# Designing a minibinder for a MaoC-like domain-containing protein

The target is a MaoC-like domain-containing protein.

Target sequence: MTHAFDTLKTGQQIDGTPFSPTRESIREFCEASLDFNPLHLDDNYMQGNFGKTHFGGIIMHGMNNFGVISKMLTDWLYPQGGVQRRLETRWKAPVKPGDTITPRATVTATRKTEKSRWATLDVQVTNQRGETVATGEAMVEFPA

Starting binder sequence: MPALLVGRGDRIFEIVPAPELGPDTYIVTEFDADFRFLERVRLERDEVIARIGFPANVLRSRVRMRIDEDGDVTVVVELED

A model of the two together, with the target as the first chain:
Amino acid sequence: MTHAFDTLKTGQQIDGTPFSPTRESIREFCEASLDFNPLHLDDNYMQGNFGKTHFGGIIMHGMNNFGVISKMLTDWLYPQGGVQRRLETRWKAPVKPGDTITPRATVTATRKTEKSRWATLDVQVTNQRGETVATGEAMVEFPA
Amino acid sequence: MPALLVGRGDRIFEIVPAPELGPDTYIVTEFDADFRFLERVRLERDEVIARIGFPANVLRSRVRMRIDEDGDVTVVVELED
Repeated sequence: MTHAFDTLKTGQQIDGTPFSPTRESIREFCEASLDFNPLHLDDNYMQGNFGKTHFGGIIMHGMNNFGVISKMLTDWLYPQGGVQRRLETRWKAPVKPGDTITPRATVTATRKTEKSRWATLDVQVTNQRGETVATGEAMVEFPA
Repeated sequence: MPALLVGRGDRIFEIVPAPELGPDTYIVTEFDADFRFLERVRLERDEVIARIGFPANVLRSRVRMRIDEDGDVTVVVELED
């Protein structure tokens, strides 16, 4: 069996499964996370302005977006015996019911020593309009 | 507040330590691939590992939120040790 790390290359892309939140999935995530902020539940509340930003309706939790990113990485890592050593994500734009978001990671560096098989990746999540809704960086490790 | 979220195939797992319920005890919330809630169960460490199928060290991951230098809210997961 070819060692997965030895085939990994800088610039290689990993695509995750697109995700389309619904009002119901957002409500269920409130229950799962115990985060009932009106940002996620109350359209009338969201008709107001938040500084210069006007959302116009409820939005998806950032942690739901985090789960979308994490699944892309762990689906890729698990079959290869890899582990997620670090994942940092940042929320850049709201995700609304009816949007479709697509996560992608790009290998930025690899490092192999006698004891270490590490890679770093840039993460980007885009919506159906081509807008970036989240960015991140990952560090992963493969078995020696 | 922030929780470890990992995916395997058509399932997503949220894993939260629950030491108030017992040693090595976790509350695991399972979703399908569309993030629809399936169930929430109390499991011990070995049961969590069996259910999710990841290497055991994944449970040493810690999740935190922080504000980065640009003022953006970020979520960070790090494997301890």

All structures and outcomes here are computed predictions, with no experimental measurement behind them.

## Binder strands and loops facing the target's helices

Q: With the starting binder as the reference, how does Glu14Leu, in its second strand, fare?

A: The design ranks worse, and the reference stays. The binder's Glu14 only grazes target Ala32 and Ser33, yet with leucine there the binder cannot be placed reliably. The replacement trades a flexible, charged side chain for a branched hydrocarbon, but such faint contacts do not explain the loss.

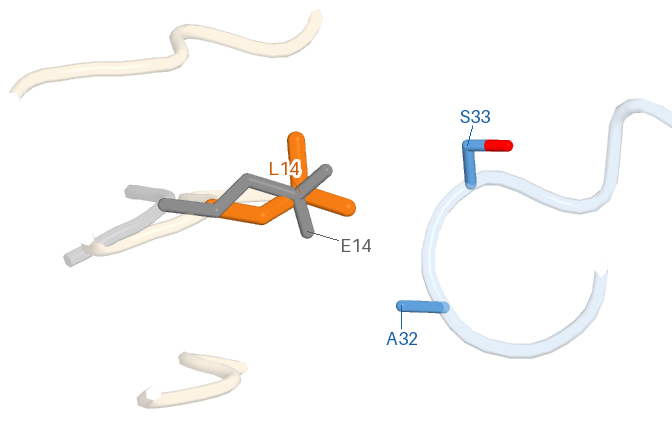
Glu14Leu near target Ala32 and Ser33, with the old side chain in gray, the new one in orange and target residues in blue. Throughout, dashed lines are the polar contacts of just the one model drawn; a bond that most other predictions lack is treated as absent in the text.

Q: What does Phe37Leu do in the loop after the binder's third strand?

A: It ranks about the same and is not kept. Both residues hydrogen-bond to target Glu28 through their backbone, an interaction that needs no aromatic ring. Leucine also rests against Glu28, without a clear benefit in this design.

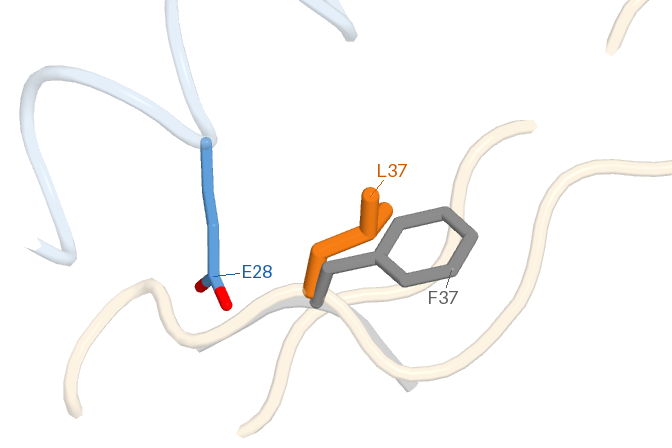
Phe37Leu beside target Glu28.

Q: How does the loop replacement Phe54Asp compare with the reference?

A: It is predicted to weaken binding greatly, so Phe54 stays. The binder's phenylalanine lies against target Tyr78, whereas the aspartate design has no dependable binding arrangement. A small, charged group that prefers water is probably a poor partner for the tyrosine ring.

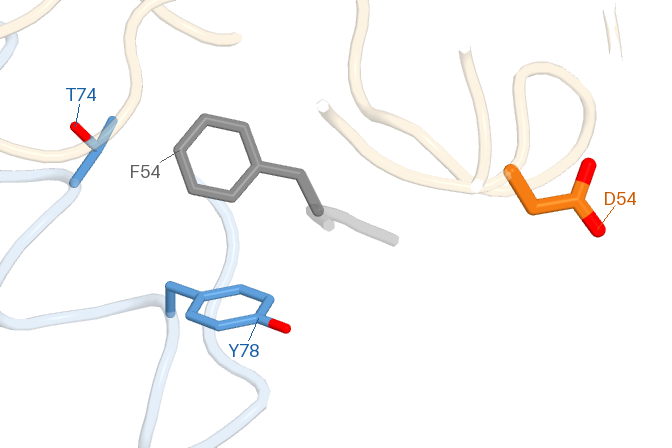
Phe54Asp overlaid on the reference pose, with target Thr74 and Tyr78.

Q: What follows from Thr29Ala in the binder's third strand?

A: The design ranks far higher and becomes the reference. Threonine hardly reaches target Ala32, while alanine settles against it. Contacts also appear elsewhere: binder Arg8 meets target Tyr78, binder Glu14 meets target Ser33, and binder Phe37 meets target Glu31. Removing a polar hydroxyl from beside the target's methyl group may let the binder sit more snugly on this helix.

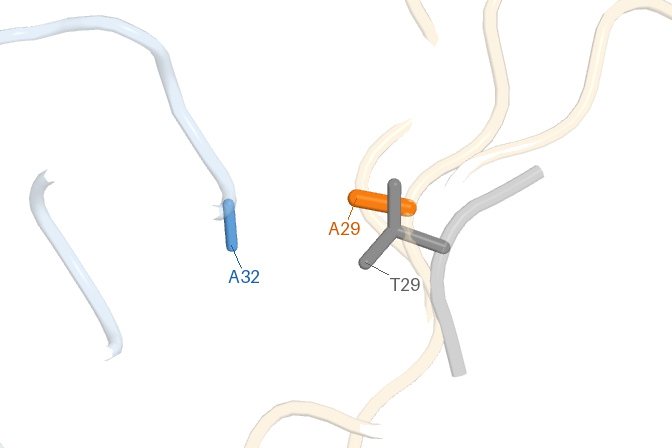
Thr29Ala opposite target Ala32.

Q: With Ala29 carried forward, what is the effect of Pro55Leu in a binder loop?

A: It is far inferior by the score and is dropped. Proline contacts target Tyr78, and with leucine the complex no longer has a trustworthy pose. Since both side chains are nonpolar, the likely difference is shape: proline's ring restricts the backbone and may hold this loop in position.

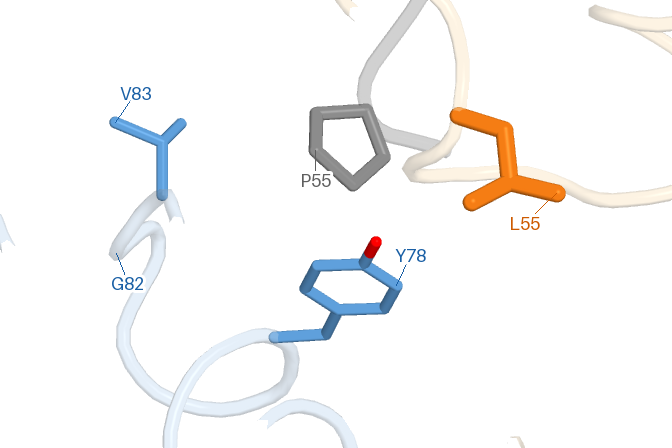
Pro55Leu overlaid on the reference pose, with target Tyr78, Gly82 and Val83.

Q: Where does Leu5Phe, in the binder's first strand, rank?

A: It ranks better, giving a new reference with Phe5 and Ala29. Leucine touches target Met63 and Phe66 and makes a backbone hydrogen bond to target Ser70. Phenylalanine instead contacts target Phe29, Met63 and Gly67. Its broad ring plausibly fills the space over the glycine while reaching an aromatic partner on another helix. The gain comes even though binder Pro55 loses contact with target Tyr78 and binder Val75 loses a backbone hydrogen bond to target Thr89.

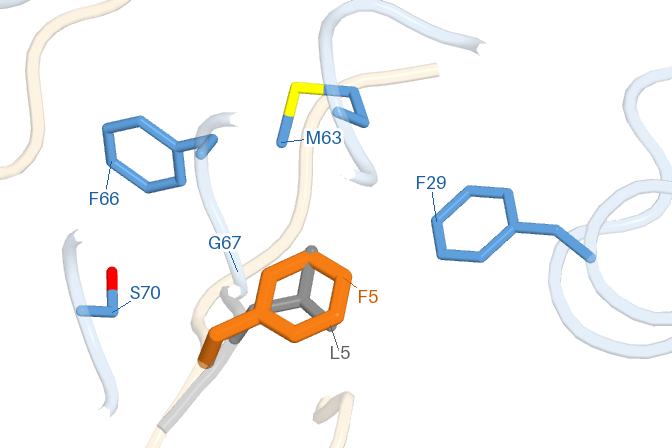
Leu5Phe among target Phe29, Met63, Phe66, Gly67 and Ser70.

Q: How does Ala29Val in the third strand affect the design?

A: The ranking is essentially unchanged, so Ala29 remains. In this reference alanine only brushes target Ala32, and valine meets it more fully. Binder Pro55 regains target Tyr78, but binder Glu14, Phe35 and Phe37 lose packing with target Ser33, Phe29 and Glu28, respectively. Valine is about the size of threonine, which suggests that threonine's drawback is its hydroxyl more than its bulk.

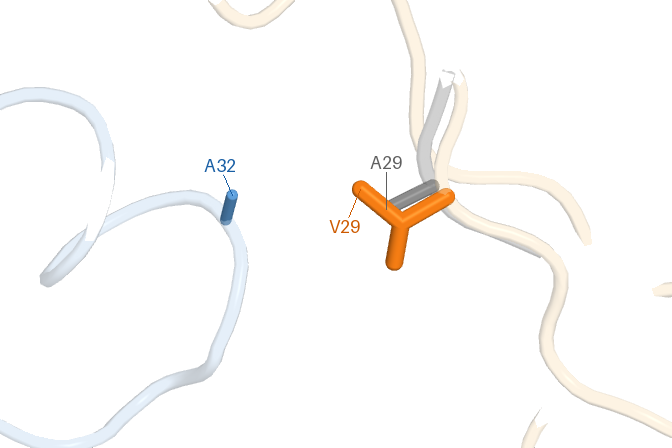
Ala29Val next to target Ala32.

Q: What happens with Phe5Asp in the first strand?

A: This replacement is predicted to impair binding severely and is discarded. Aspartate lies against target Phe66 and Gly67, hydrogen-bonds to the Gly67 backbone, and bonds to target Ser70 through its own backbone. However, the ring's contacts with target Phe29 and Met63 vanish. Binder Glu14 also leaves target Ser33, and binder Gly53 loses its backbone hydrogen bond to target Tyr78. The new bonds probably cannot repay the cost of burying a charge among nonpolar residues.

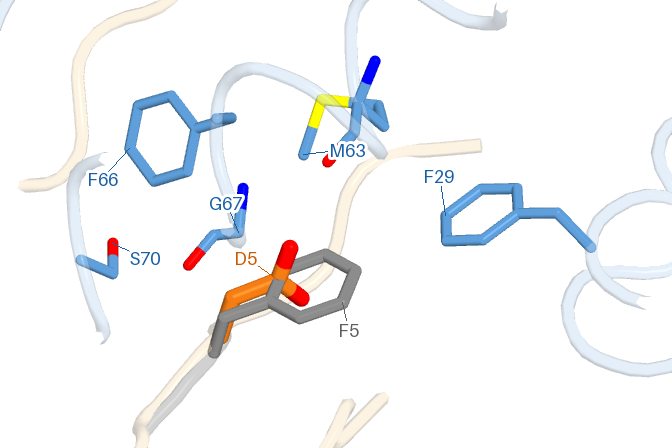
Phe5Asp with target Phe29, Met63, Phe66, Gly67 and Ser70.

## The paired strands and the neighboring helical surface

Q: How does Val76Thr in the binder's sixth strand perform?

A: It is about level with the reference and is not adopted. Valine leans on target Glu88, whereas threonine leans on target Arg86, and binder Ala29 gains contact with target Ala32. Both side chains branch at the beta carbon, which suits a strand, and these charged neighbors can presumably accommodate a hydroxyl.

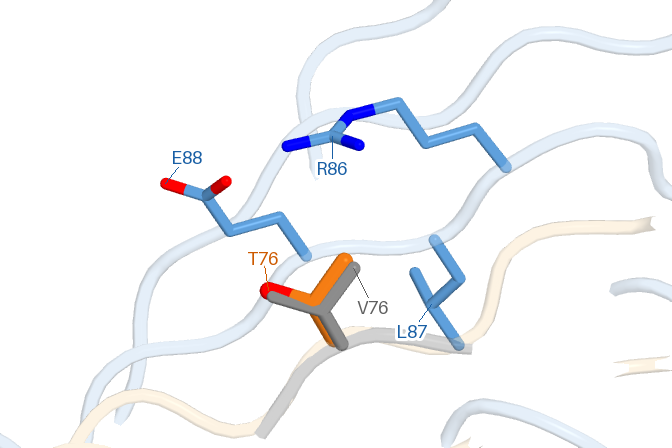
Val76Thr alongside target Arg86, Leu87 and Glu88.

Q: What is the result of Glu14Met in the second strand?

A: The score shows no real difference, and Glu14 stays. Methionine rests on target Ser33 just as glutamate does. Both are long and flexible, but methionine is neutral, so the negative charge appears dispensable here.

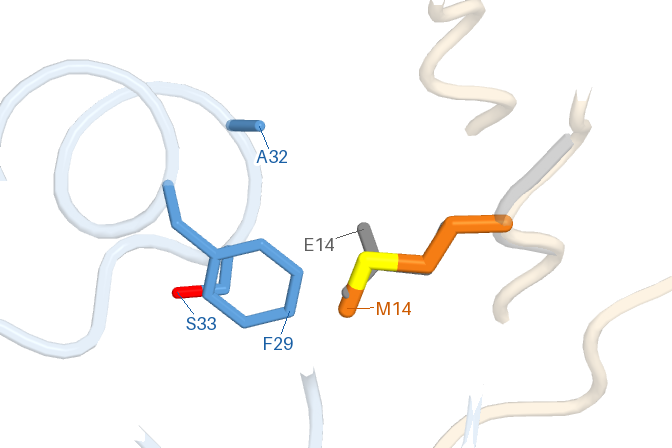
Glu14Met near target Phe29, Ala32 and Ser33.

Q: How does Phe35Tyr, in the loop after the third strand, rank?

A: It ranks far lower, and Phe35 is retained. The binder's phenylalanine nestles among target Phe19, Phe29, Gly67 and Val68, while the tyrosine design cannot be positioned with confidence. Tyrosine adds only a hydroxyl, so this nonpolar pocket probably lacks the room or the hydrogen-bonding partner that the group needs.

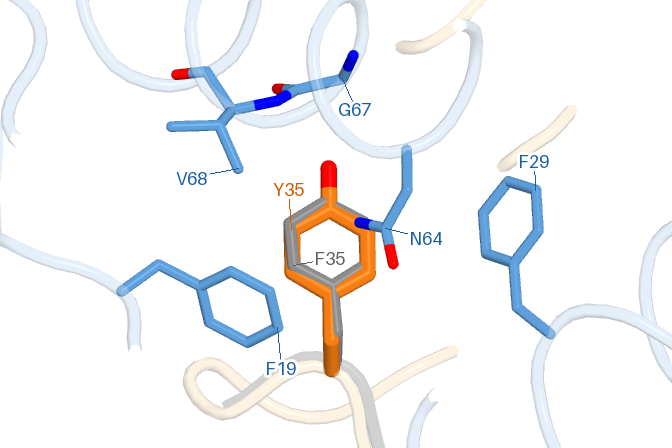
Phe35Tyr amid target Phe19, Phe29, Asn64, Gly67 and Val68.

Q: What does the loop replacement Phe54Ile do?

A: Predicted binding is about the same, so the reference stands. Isoleucine keeps the contact with target Tyr78 but not the one with target Thr74. Binder Val6 now reaches Tyr78 too, while binder Gly9 and Gly53 lose backbone hydrogen bonds to target Asp75 and Tyr78, respectively. Taken with the aspartate result, this suggests that position 54 needs a hydrophobic side chain, though not necessarily an aromatic one.

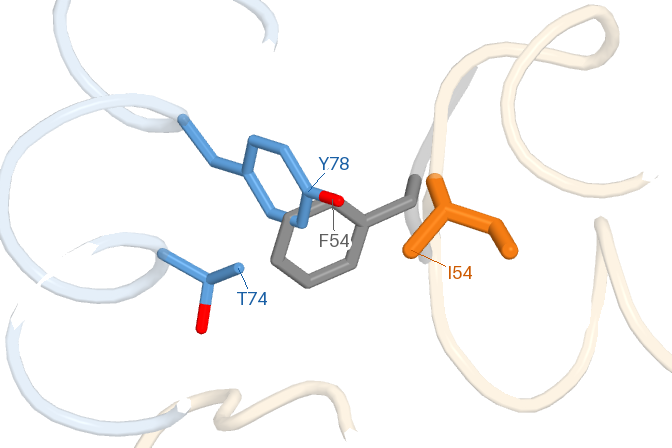
Phe54Ile beside target Thr74 and Tyr78.

Q: How does Val77Tyr in the sixth strand compare?

A: It roughly ties with the reference and is not carried forward. Both residues pair their backbone with that of target Leu87. Valine touches target Phe66, whereas tyrosine stretches along target Gln84, Arg85, Arg86 and Leu87 and hydrogen-bonds to the Gln84 backbone. Binder Ala29 and Val63 gain packing with target Ala32 and Phe66, respectively, and binder Val75 regains a backbone hydrogen bond to target Thr89. These additions bring no evident advantage, so the preserved strand pairing may matter more.

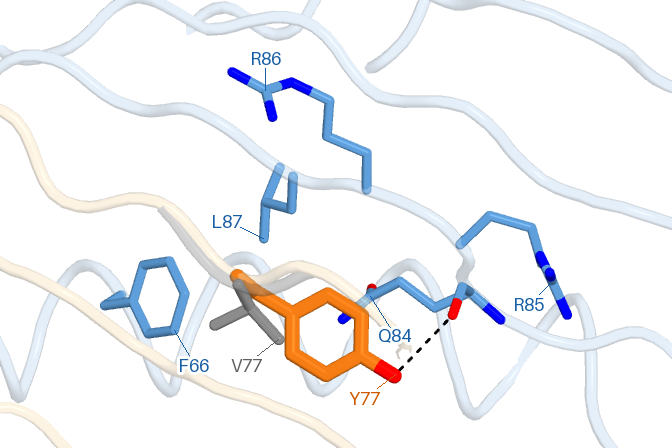
Val77Tyr with target Phe66, Gln84, Arg85, Arg86 and Leu87.

## Around target Ala32 and the rim of the interface

Q: How does Glu14Leu fare in a binder that carries Phe5 and Ala29?

A: It is again inferior by the score and is set aside. Leucine maintains the contact with target Ser33, but binder Val6 separates from target Thr74, and binder Gly53 loses its backbone hydrogen bond to target Tyr78. Because methionine is tolerated, leucine's shorter, branched shape is a likelier cause than its lack of charge.

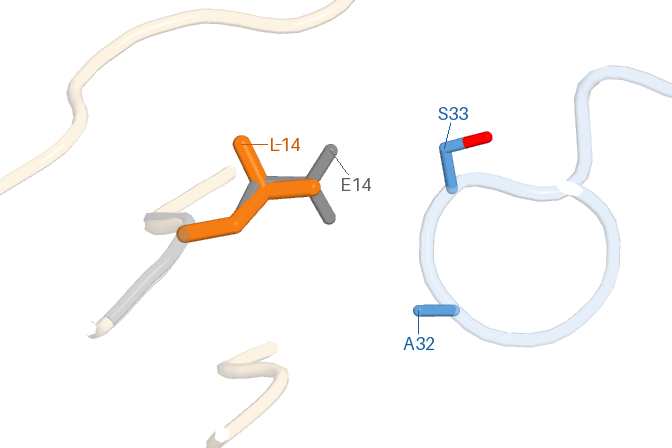
Glu14Leu next to target Ala32 and Ser33.

Q: What about Glu14Asn at the same position?

A: The design ranks far worse, leaving Glu14 in place. Asparagine makes no lasting contact with the target. Binder Arg36 gains packing with target Glu28, but binder Val6 and Phe35 lose theirs with target Thr74 and Phe29, respectively, and binder Gly9 loses its backbone hydrogen bond to target Asp75. Across glutamate, methionine, leucine and asparagine, reach and flexibility seem to matter more than polarity.

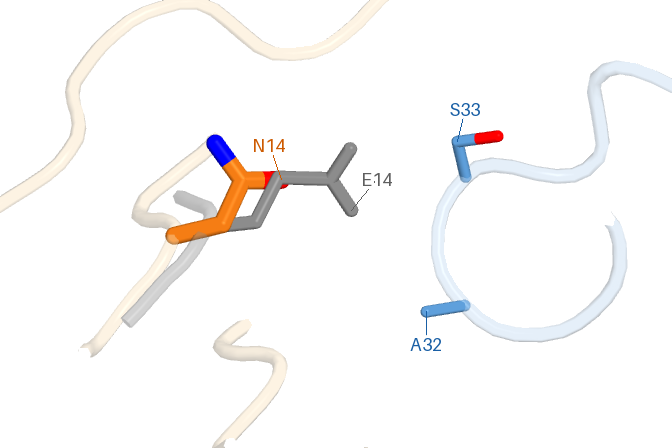
Glu14Asn near target Ala32 and Ser33.

Q: What is the effect of Arg40Pro in the binder's fourth strand?

A: It is predicted to weaken binding sharply and is rejected. Arginine hydrogen-bonds to the backbone of target Glu31 and lies against target Leu34. Proline holds no consistent contact, and binder Glu14 also loses target Ser33. Proline lacks both arginine's reach and a backbone amide hydrogen, so lost contacts and a distorted strand may each contribute.

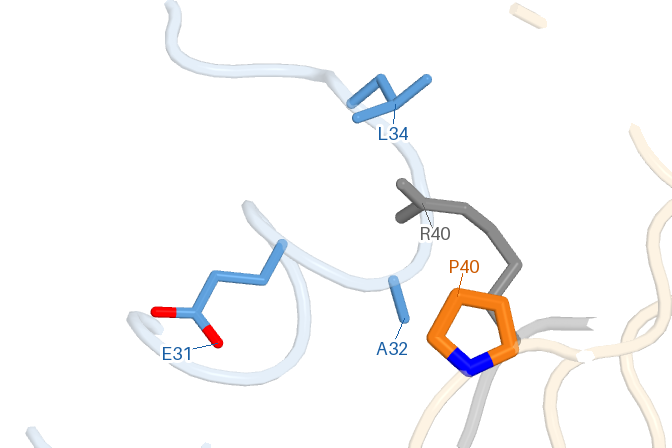
Arg40Pro with target Glu31, Ala32 and Leu34.

Q: Where does Met1His, at the binder's amino terminus, rank?

A: It ranks alongside the reference, which keeps Met1. Either side chain merely skims target Asp35 and Met63, so this end of the chain probably contributes little to the interface.

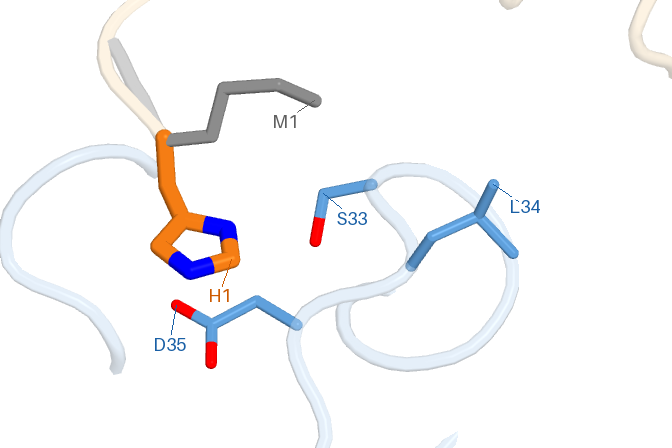
Met1His near target Ser33, Leu34 and Asp35.

Q: What comes of the charge reversal Asp72Lys in the sixth strand?

A: Predicted binding hardly changes, and Asp72 stays. The salt bridge to target Lys92 disappears and the new lysine finds no stable partner, while binder Val77 gains packing with target Leu87. The bridge may be worth little, as is common for charge pairs exposed to water, or the added packing may offset its loss.

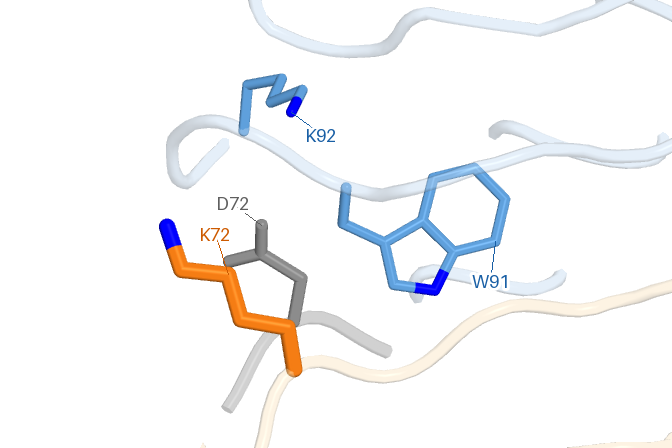
Asp72Lys beside target Trp91 and Lys92.

Q: How does the loop replacement Phe37Leu fare with Phe5 and Ala29 present?

A: It is predicted to improve binding and becomes the reference. Leucine preserves the backbone hydrogen bond to target Glu28 and the packing against target Glu28 and Ala32, giving up target Glu31. Binder Arg36 now lies against target Ser25 and Glu28, and the backbone of binder Gly7 bonds to that of target Asp75. Binder Glu14 loses target Ser33, and binder Asp72 loses its bridge to target Lys92. The smaller side chain may let the loop settle against the helix. Since the same replacement is neutral in the starting binder, its benefit appears to depend on Phe5, Ala29 or both.

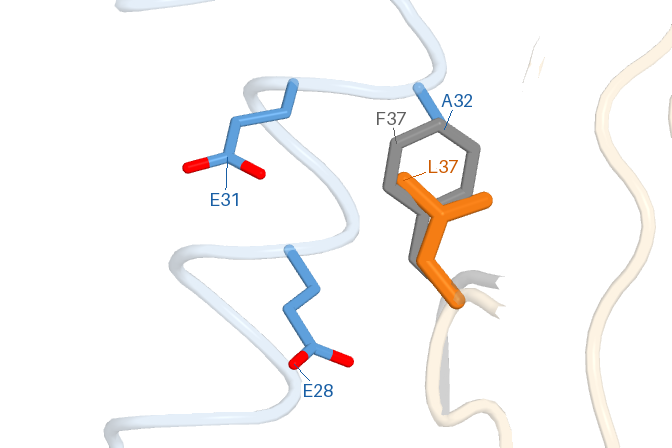
Phe37Leu with target Glu28, Glu31 and Ala32.

## The interface as a whole

The best design combines Leu5Phe, Thr29Ala and Phe37Leu. It ranks far higher than the starting binder, and its interface is predicted with confidence.

Final binder sequence: MPALFVGRGDRIFEIVPAPELGPDTYIVAEFDADFRLLERVRLERDEVIARIGFPANVLRSRVRMRIDEDGDVTVVVELED

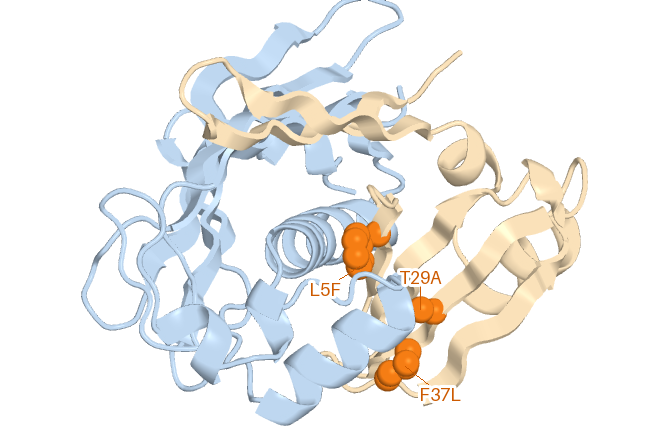
The final complex, with the target in pale blue, the binder in pale orange and the side chains that differ from the start as orange spheres.

The predictions favor a binder that covers the target's helices with well-fitted nonpolar side chains. Phenylalanine suits binder positions 5 and 35, around target Phe29 and Gly67. Near target Ala32, position 29 does best with a small nonpolar residue, alanine or valine, and position 37 with leucine once Phe5 and Ala29 are present. Target Tyr78 is best met by a hydrophobic residue at binder position 54 and proline at 55.

Around this core, the favored design has a long, flexible side chain at position 14, Arg40 reaching the target's backbone, and Arg36 bridging to target Glu24 and Glu28. Binder Val73, Val75, Val77 and Leu79 pair their backbones with the target strand from Arg85 to Trp91, and the replacements tried in this binder strand make little difference. The predictions argue against aspartate at binder positions 5 and 54, threonine at 29, tyrosine at 35, leucine or asparagine at 14, proline at 40 and leucine at 55.